Scientist: A tryptophan stands out on the strands of this site, which also includes several histidines and an isoleucine-rich helix. The target is ribosome-binding factor A from Chloroflexota: MGRVRGINQKRVAERLHLSIASLISSGMRDVRLNLVTVTHVNVDRELEHANVWVCAPSQGKDRSDQVLSALTGAAGFVRHELASKLKLRRIPQLHFHWDFTPDKAAQIEKIIDGISDSYEDSRVKGNS

The binder is a nanobody, starting from this sequence: AVQLQASGGGFVQPGGSLRLSCAASGFTGVINIMGWFRQAPGKEREFVSAIIWYNGVTYYADSVKGRFTISRDNSKNTVYLQMNSLRAEDTATYYCAAKISTYLPSGPYTRKYYWGQGTQVTVSS

The two are predicted to dock like this:
Amino acid sequence: MGRVRGINQKRVAERLHLSIASLISSGMRDVRLNLVTVTHVNVDRELEHANVWVCAPSQGKDRSDQVLSALTGAAGFVRHELASKLKLRRIPQLHFHWDFTPDKAAQIEKIIDGISDSYEDSRVKGNS
Amino acid sequence: AVQLQASGGGFVQPGGSLRLSCAASGFTGVINIMGWFRQAPGKEREFVSAIIWYNGVTYYADSVKGRFTISRDNSKNTVYLQMNSLRAEDTATYYCAAKISTYLPSGPYTRKYYWGQGTQVTVSS
């Protein structure tokens, strides 16, 4: 019990992964979450923040904003359900991220380049 | 404030090798993806390589496949680019970039892209 902090983080992350995946697949009725998969969960050392990585099938349609918006808006509901199922006094704050691993390199390049246009606009304005 | 500090550039003959590094600091949160871009004078910035942070999956531009290797060290928040078999056309300023999600008290999710200042790589006889 409490021999190594890294072991506790991994165990909590595994429990969260399974429970969140179950909730998304069968416990939530939001059509924006259809076919969403939880691919990875980690927690910080203090068990205050949990990062949850998700993906969904895409047929040339980017679902990342739609899915992340739905999950972020439901984070309170998800934490409440986790607290009930896991019998814990505190569940870490949930932060949802899109898993780009299924994307081809060209798609990742375009995502980074697309946001670079916004970054370049900020740099042209200078330090304000 | 989030900072990306790139290093490792230099002058090298064709066929030579260089290793770039880029360390991310100044944040609380997670790195989502880190990668390298390059820009030669008079040209647009182009993608070189990227790595997905949590699982280590890598991506490469066709022009560098087989010659460049991207890797990371989670404990140091650092990405590396091993550049082998360098050619004159690899001459450019190399920039590291990262998508980092910071924990913010006022928002449930903040994701931003950050860029380093760059390091010069020159491949010439």
């Amino acid at each position: 019990m409490g021999r190594v902090r890294g072991i506790n983080q991994k165990r909590v992350a595994e429990r969260l992964h399974l429970s969140i995946a179950s909730l998304i697949s069968s416990g939530m009725r939001d059509v924006r979450l259809n076919l969403v998969t939880v691919t990875h969960v980690n927690v910080d050392r203090e068990l205050e923040h949990a990062n949850v990585w998700v993906c969904a099938p895409s047929q040339g349609k980017d679902r990342s904003d739609q899915v992340l918006s739905a999950l972020t808006g439901a984070a309170g509901f998800v934490r409440h359900e986790l607290a009930s199922k896991l019998k814990l006094r505190r569940i870490p704050q949930l932060h949802f991220h899109w898993d780009f691993t299924p994307d081809k390199a060209a798609q990742i390049e375009k995502i980074i380049d697309g946001i670079s246009d916004s970054y370049e606009d900020s740099r042209v304005k200078g330090n304000s | 404030a989030v900072q990306l500090q790139a290093s490792g550039g230099g002058f090298v003959q064709p066929g030579g090798s260089l290793r770039l590094s880029c360390a991310a600091s100044g944040f609380t949160g997670v790195i989502n993806i880190m990668g390298w871009f390059r820009q030669a004078p008079g040209k647009e910035r182009e993608f070189v390589s990227a790595i997905i942070w949590y699982n280590g999956v890598t991506y490469y531009a066709d022009s560098v496949k087989g010659r460049f290797t991207i890797s990371r060290d989670n404990s140091k928040n650092t990405v590396y680019l091993q550049m082998n078999s360098l050619r004159a056309e690899d001459t450019a300023t190399y920039y590291c970039a990262a998508k980092i999600s910071t924990y913010l008290p006022s928002g449930p999710y903040t994701r931003k892209y950050y860029w380093g200042q760059g390091t010069q790589v020159t491949v010439s006889s």

Colleague: The structures are modelled, so every effect on binding is a prediction rather than a measurement. Numbering is sequential along each chain, without an antibody scheme. Each trial mutates the best binder so far, the template.

Scientist: Is it correct to say that Y59S/Y103N outperforms the starting template?

Colleague: No, it is predicted to underperform badly. The binder's Tyr59, in CDR2, hydrogen-bonds to the target backbone at Thr101 and Asp103 and rests against Ala105 and Ile108. Its Tyr103, in CDR3, lies against target His49, Asn51 and His95, hydrogen-bonding to Asn51. With both rings replaced by small polar groups, the binder cannot be placed reliably, and either mutation could be responsible.

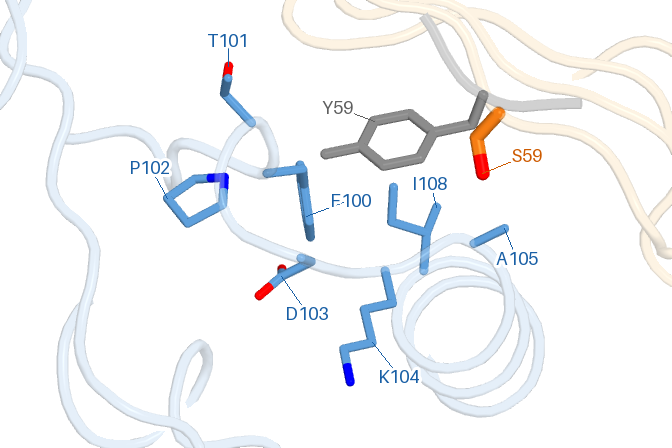
Y59S near target Thr101, Asp103 and Ile108, with the old side chain gray, the new one orange and target residues blue. Dashes in these pictures mark polar contacts in a single prediction; a bond that most other predictions lack is treated as absent in the text.

Scientist: What is the net effect of I31D on binding?

Colleague: A large predicted loss. The binder's Ile31, in CDR1, only grazes target Trp53, and the variant has no dependable pose. So slight a contact doesn't explain the loss, though a charge may be costly there or may disturb the loop.

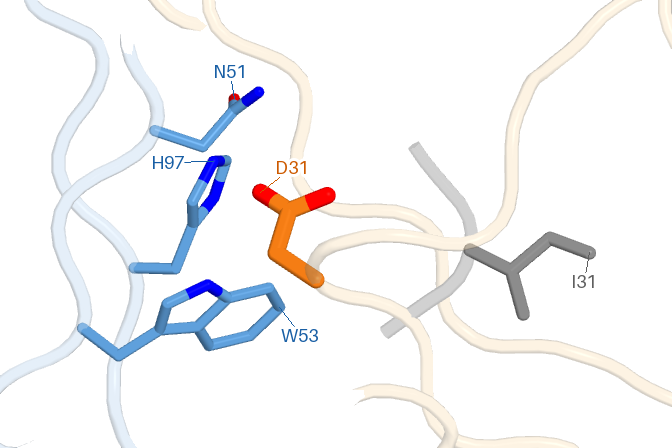
I31D laid onto the template's pose, beside target Asn51, Trp53 and His97.

Scientist: Is Y103L a neutral change?

Colleague: No, it is predicted to be highly detrimental. The binder gives up the ring that meets target His49 and His95 and the hydrogen bond to Asn51, and no convincing pose remains. Leucine is hydrophobic but branched, which suggests that this patch needs a flat aromatic face.

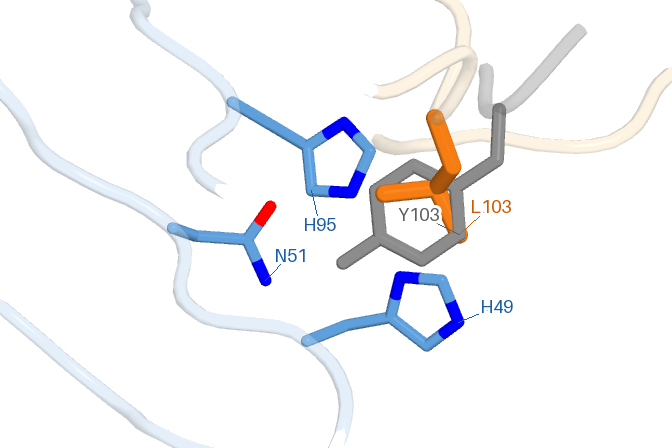
Y103L beside target His49, Asn51 and His95.

Scientist: I only have budget for variants that improve binding. Does N55H/Y103H qualify?

Colleague: It doesn't; predicted binding falls steeply. The binder's Asn55, in CDR2, hydrogen-bonds to target Thr101, and its Tyr103 covers the histidine patch. The variant's placement is uncertain. Histidine may be too small and polar to stand in for tyrosine, but the two mutations aren't separated.

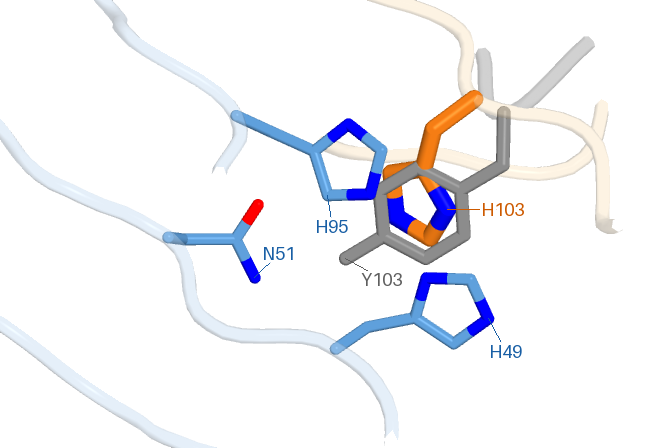
Y103H beside target His49, Asn51 and His95.

Scientist: Y54A/Y113P would impair recognition of the target. True?

Colleague: True, recognition is expected to suffer. The binder's Tyr54, in CDR2, sits against target His40, Trp53 and Asp99 and hydrogen-bonds to Thr39 and Asp99. Its Tyr113, in CDR3, leans on target Ile115. Both rings go, and proline also constrains the backbone. No trustworthy pose emerges, and neither mutation can be singled out.

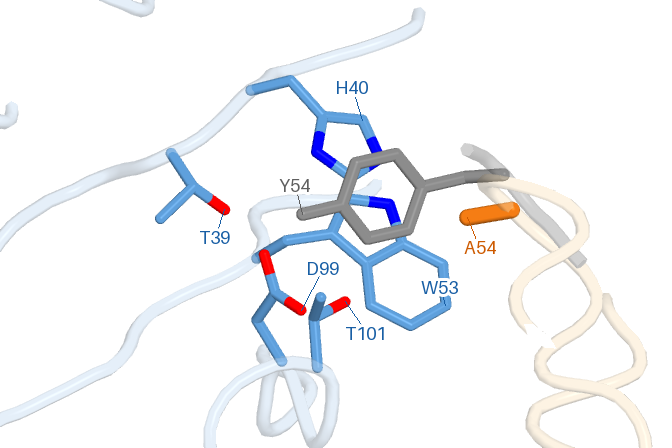
Y54A among target Thr39, His40, Trp53 and Asp99.

Scientist: Hypothetically, would V30I/Y54F make binding worse or better?

Colleague: Better, by prediction, so it becomes the template. In CDR1, the binder's Ile30 keeps valine's contacts with target Asn51 and His97 and also reaches Trp53. Its Phe54 loses the hydrogen bonds but stays against target His40, Trp53 and Asp99, so the hydroxyl seems dispensable. The pose shifts, bringing binder Ile33 onto target Ile111. Fuller hydrophobic packing may explain the pair's gain.

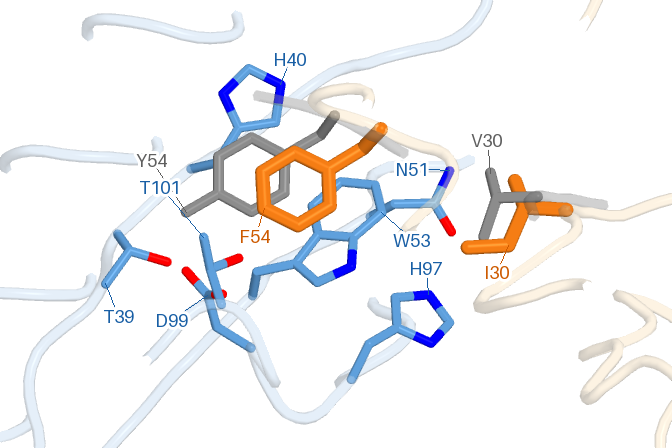
V30I/Y54F with target His40, Asn51, Trp53, His97 and Asp99.

Scientist: Does N32L/Y113S outperform that template?

Colleague: It does in the predictions, and both mutations carry forward. In CDR1, the binder's Asn32 hydrogen-bonds to target His97, whereas Leu32 nestles against both Trp53 and His97. Binder Tyr113 lies along target Gly114, Ile115 and Ser118; serine keeps the Ile115 contact and hydrogen-bonds to the Gly114 backbone.

As the pose moves, binder Tyr109 gains target His95 and a bond to the Phe96 backbone, and binder Phe47 reaches target Ile108. Some contacts go, including binder Arg45's bond to the target's Ser116 backbone. Leucine plausibly suits the aromatic surface, but the credit belongs to the pair.

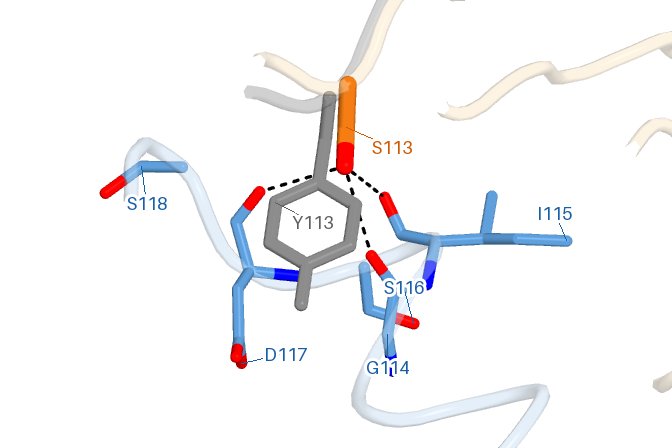
Y113S beside target Gly114, Ile115 and Ser118.

Scientist: What is the net effect when the template takes L32Y/Y59F?

Colleague: A large loss in computed binding. The binder's Tyr32 leaves target Trp53 and lies against His97, Trp98 and Phe100, bonding to the Trp98 backbone. Its Phe59 keeps target Ile111 but trades Gln107 for Pro102 and Ile108. The pose shifts, and binder Ile33 loses target Phe100. With new contacts offsetting old ones, the size of the drop is unexplained.

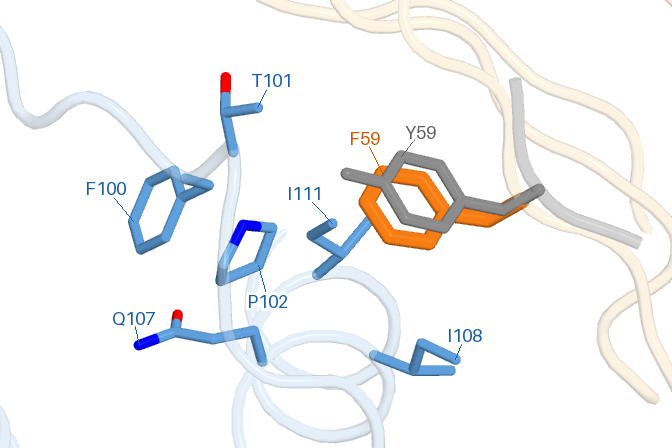
Y59F near target Pro102, Gln107, Ile108 and Ile111.

Scientist: Is F54P/R111M neutral as far as binding goes?

Colleague: No, the predicted harm is severe. Proline removes the binder's ring from target His40, Trp53 and Asp99. Methionine replaces CDR3's Arg111, which hydrogen-bonds to the target's Phe96 backbone and rests on His97. The variant has no reliable pose, and losing either anchor might account for that.

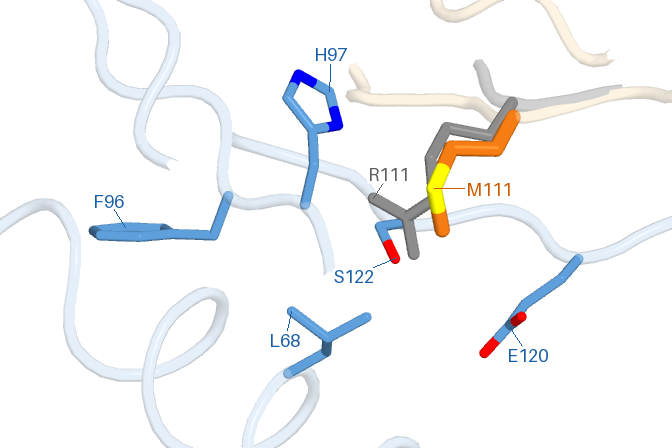
R111M laid onto the template's pose, near target Leu68, Phe96 and His97.

Scientist: Does A98V earn a place in my budget?

Colleague: It doesn't; modelled binding goes down. The binder's Ala98, at the base of CDR3, just brushes target Ile115, and valine makes no lasting contact. The pose shifts: binder Ser101 gains a bond to target His97, but binder Ile30, Leu32 and Tyr103 lose target Asn51, Trp53 and His49, respectively. Extra bulk may be displacing the loops.

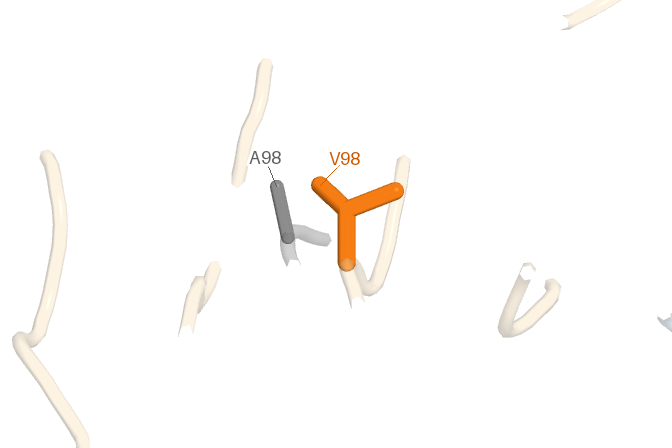
A98V, with no target residue close enough to be drawn.

Scientist: Suppose I say Y103F would impair recognition. True?

Colleague: Not true; predicted recognition stays about steady, and the template is unchanged. The binder's Phe103 keeps target His95 but loses His49 and the Asn51 hydrogen bond, while framework contacts along the target helix rearrange. Set against leucine's result, this suggests the ring matters more than the hydroxyl.

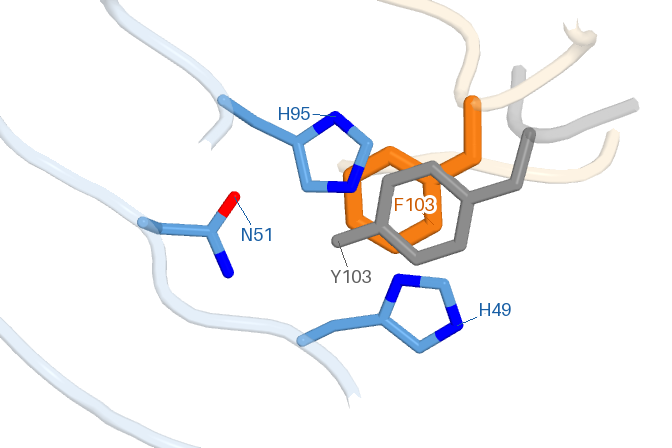
Y103F beside target His49, Asn51 and His95.

Scientist: Would I33Y/A98L make the binder worse or better?

Colleague: Worse, as modelled. The binder's Ile33, in CDR1, fits against target Phe100, Ile111 and Ile115, whereas tyrosine merely skims Ile111. Its Leu98 finds no stable partner. As with A98V, the pose shifts and binder Ile30 and Leu32 lose target Asn51 and Trp53. Either larger side chain may be crowding its surroundings.

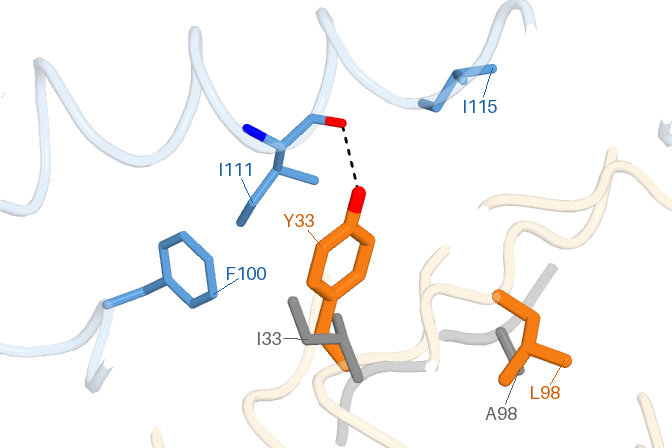
I33Y/A98L near target Phe100, Ile111 and Ile115.

Scientist: Is it fair to say A50Y outperforms the template?

Colleague: Yes, it is predicted to, and it becomes the new template. The binder's Ala50, in CDR2, hardly reaches target Ile111, but tyrosine spans Ile108, Ile111 and Ile112. The ring probably fills space against this hydrophobic helix face, outweighing the contacts lost as the pose shifts: binder Phe47 with target Ile112, and binder Ser113 with target Ile115.

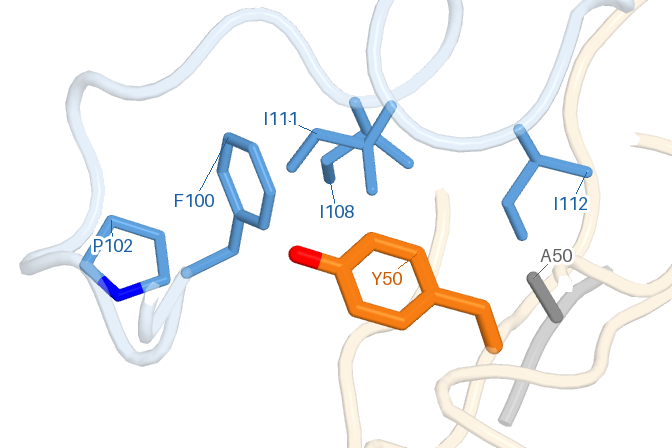
A50Y beside target Ile108, Ile111 and Ile112.

Scientist: What net effect does Y103I/G107R have?

Colleague: A heavy loss in predicted binding. The binder's Ile103 still meets target His95 but gives up His49 and the hydrogen bond to Asn51. In CDR3, Gly107 lightly touches target Gln93 and His95, while arginine makes no consistent contact. The pose shifts, and despite some new contacts, binder Leu32 leaves target Trp53 and binder Tyr50 leaves target Ile111. The result fits a need for a ring at binder position 103, though the bulky arginine may share the blame.

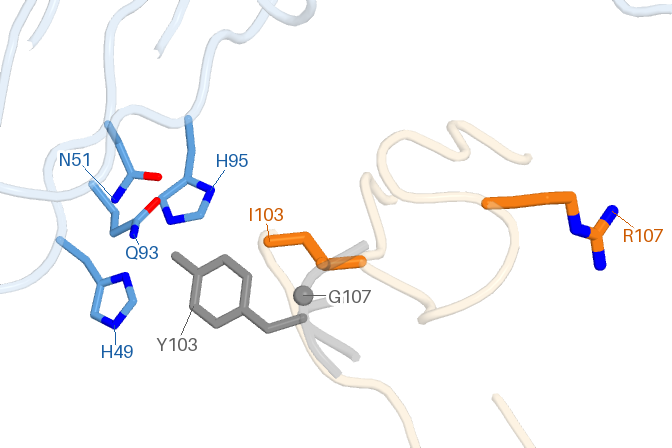
Y103I/G107R near target His49, Asn51, Gln93 and His95.

Scientist: Is I33V/Y50H a neutral change?

Colleague: Yes, it is predicted to be about neutral, so the template stays. The binder's Val33 keeps target Ile111 but loses Ile112, and its His50 retains only target Ile108. In the shifted pose, binder Tyr59 gains a hydrogen bond to the target's Thr101 backbone, which may compensate for the thinner packing.

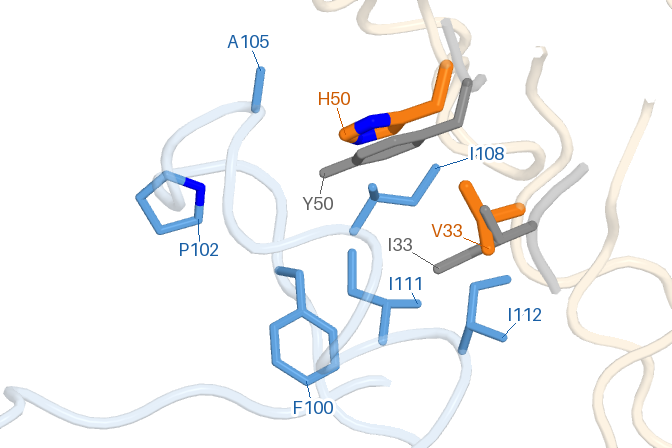
I33V/Y50H beside target Ile108, Ile111 and Ile112.

Scientist: With my budget limited to improvements, does P108G qualify?

Colleague: It qualifies; computed binding goes up, and the mutation joins the template. The binder's Pro108, in CDR3, has no persistent contact, and glycine only skims target Gln93 and His95. Elsewhere, binder Tyr109 gains target His97, and the framework's Trp115 reaches target Ile112. The benefit is probably indirect, with a more flexible backbone letting the loop settle against the target.

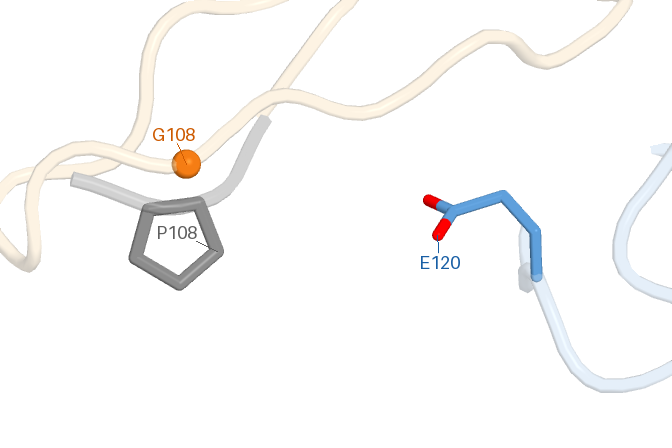
P108G with target Glu120.

Scientist: A97V would impair recognition of the target. True?

Colleague: Not true; recognition is expected to hold roughly steady, and the template keeps alanine. At the base of CDR3, the binder's Ala97 scarcely reaches target Ile112, while valine rests against it. Other binder residues already cover that isoleucine, which may be why the extra contact adds little.

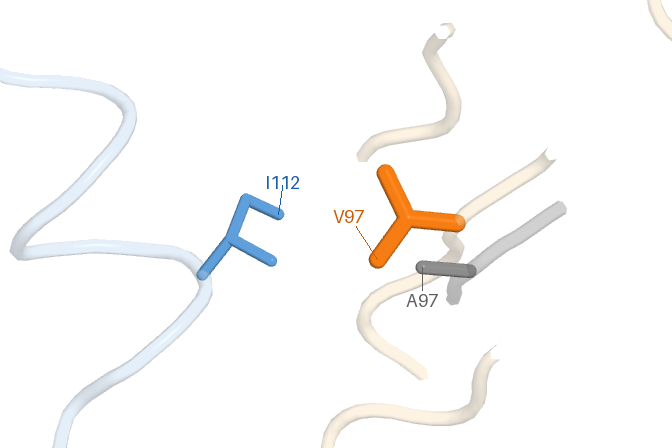
A97V beside target Ile112.

Scientist: Which design is best overall?

Colleague: The one carrying V30I/N32L/A50Y/Y54F/P108G/Y113S. It is predicted to bind far better than the start, with a confidently modelled interface. Its sequence is: AVQLQASGGGFVQPGGSLRLSCAASGFTGIILIMGWFRQAPGKEREFVSYIIWFNGVTYYADSVKGRFTISRDNSKNTVYLQMNSLRAEDTATYYCAAKISTYLPSGGYTRKSYWGQGTQVTVSS

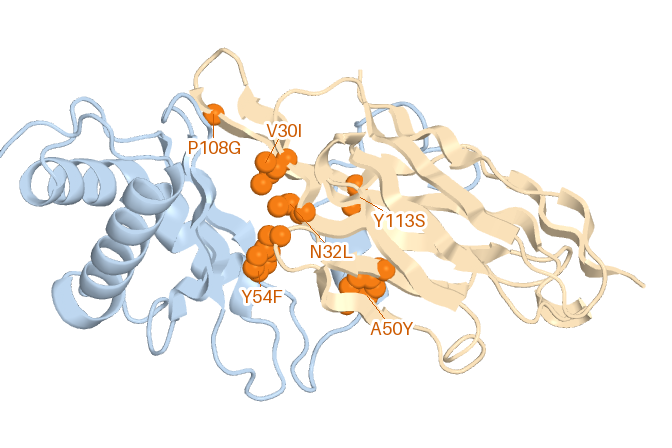
The whole final complex, with the target pale blue, the binder pale orange and the side chains that differ from the start as orange spheres.

Scientist: So what does this target want from a binder?

Colleague: On the strands, the predictions favor hydrophobic cover around target Trp53, supplied by the binder's aliphatic Ile30 and Leu32 and aromatic Phe54. They also favor tyrosine or phenylalanine at binder position 103, against target His95. Nearby, binder Tyr109 and Arg111 hydrogen-bond to the target's Phe96 backbone, and glycine is preferred to proline at binder position 108.

On the helix, target Ile108, Ile111 and Ile112 are met by the binder's Ile33, Phe37, Phe47, Tyr50 and Trp115, with a ring favored over alanine at position 50. Polar side chains complete the modelled fit: binder Lys99 and Ser113 hydrogen-bond to the helix backbone, and binder Asn55 to target Thr101.

In the binder, the predictions argue against aspartate at position 31, aliphatic or small polar residues at 103, and added bulk at 98. Variants that lose the aromatic ring at 54, or replace Tyr59 or Arg111, also fare poorly, although those mutations come only in pairs and their separate costs are uncertain.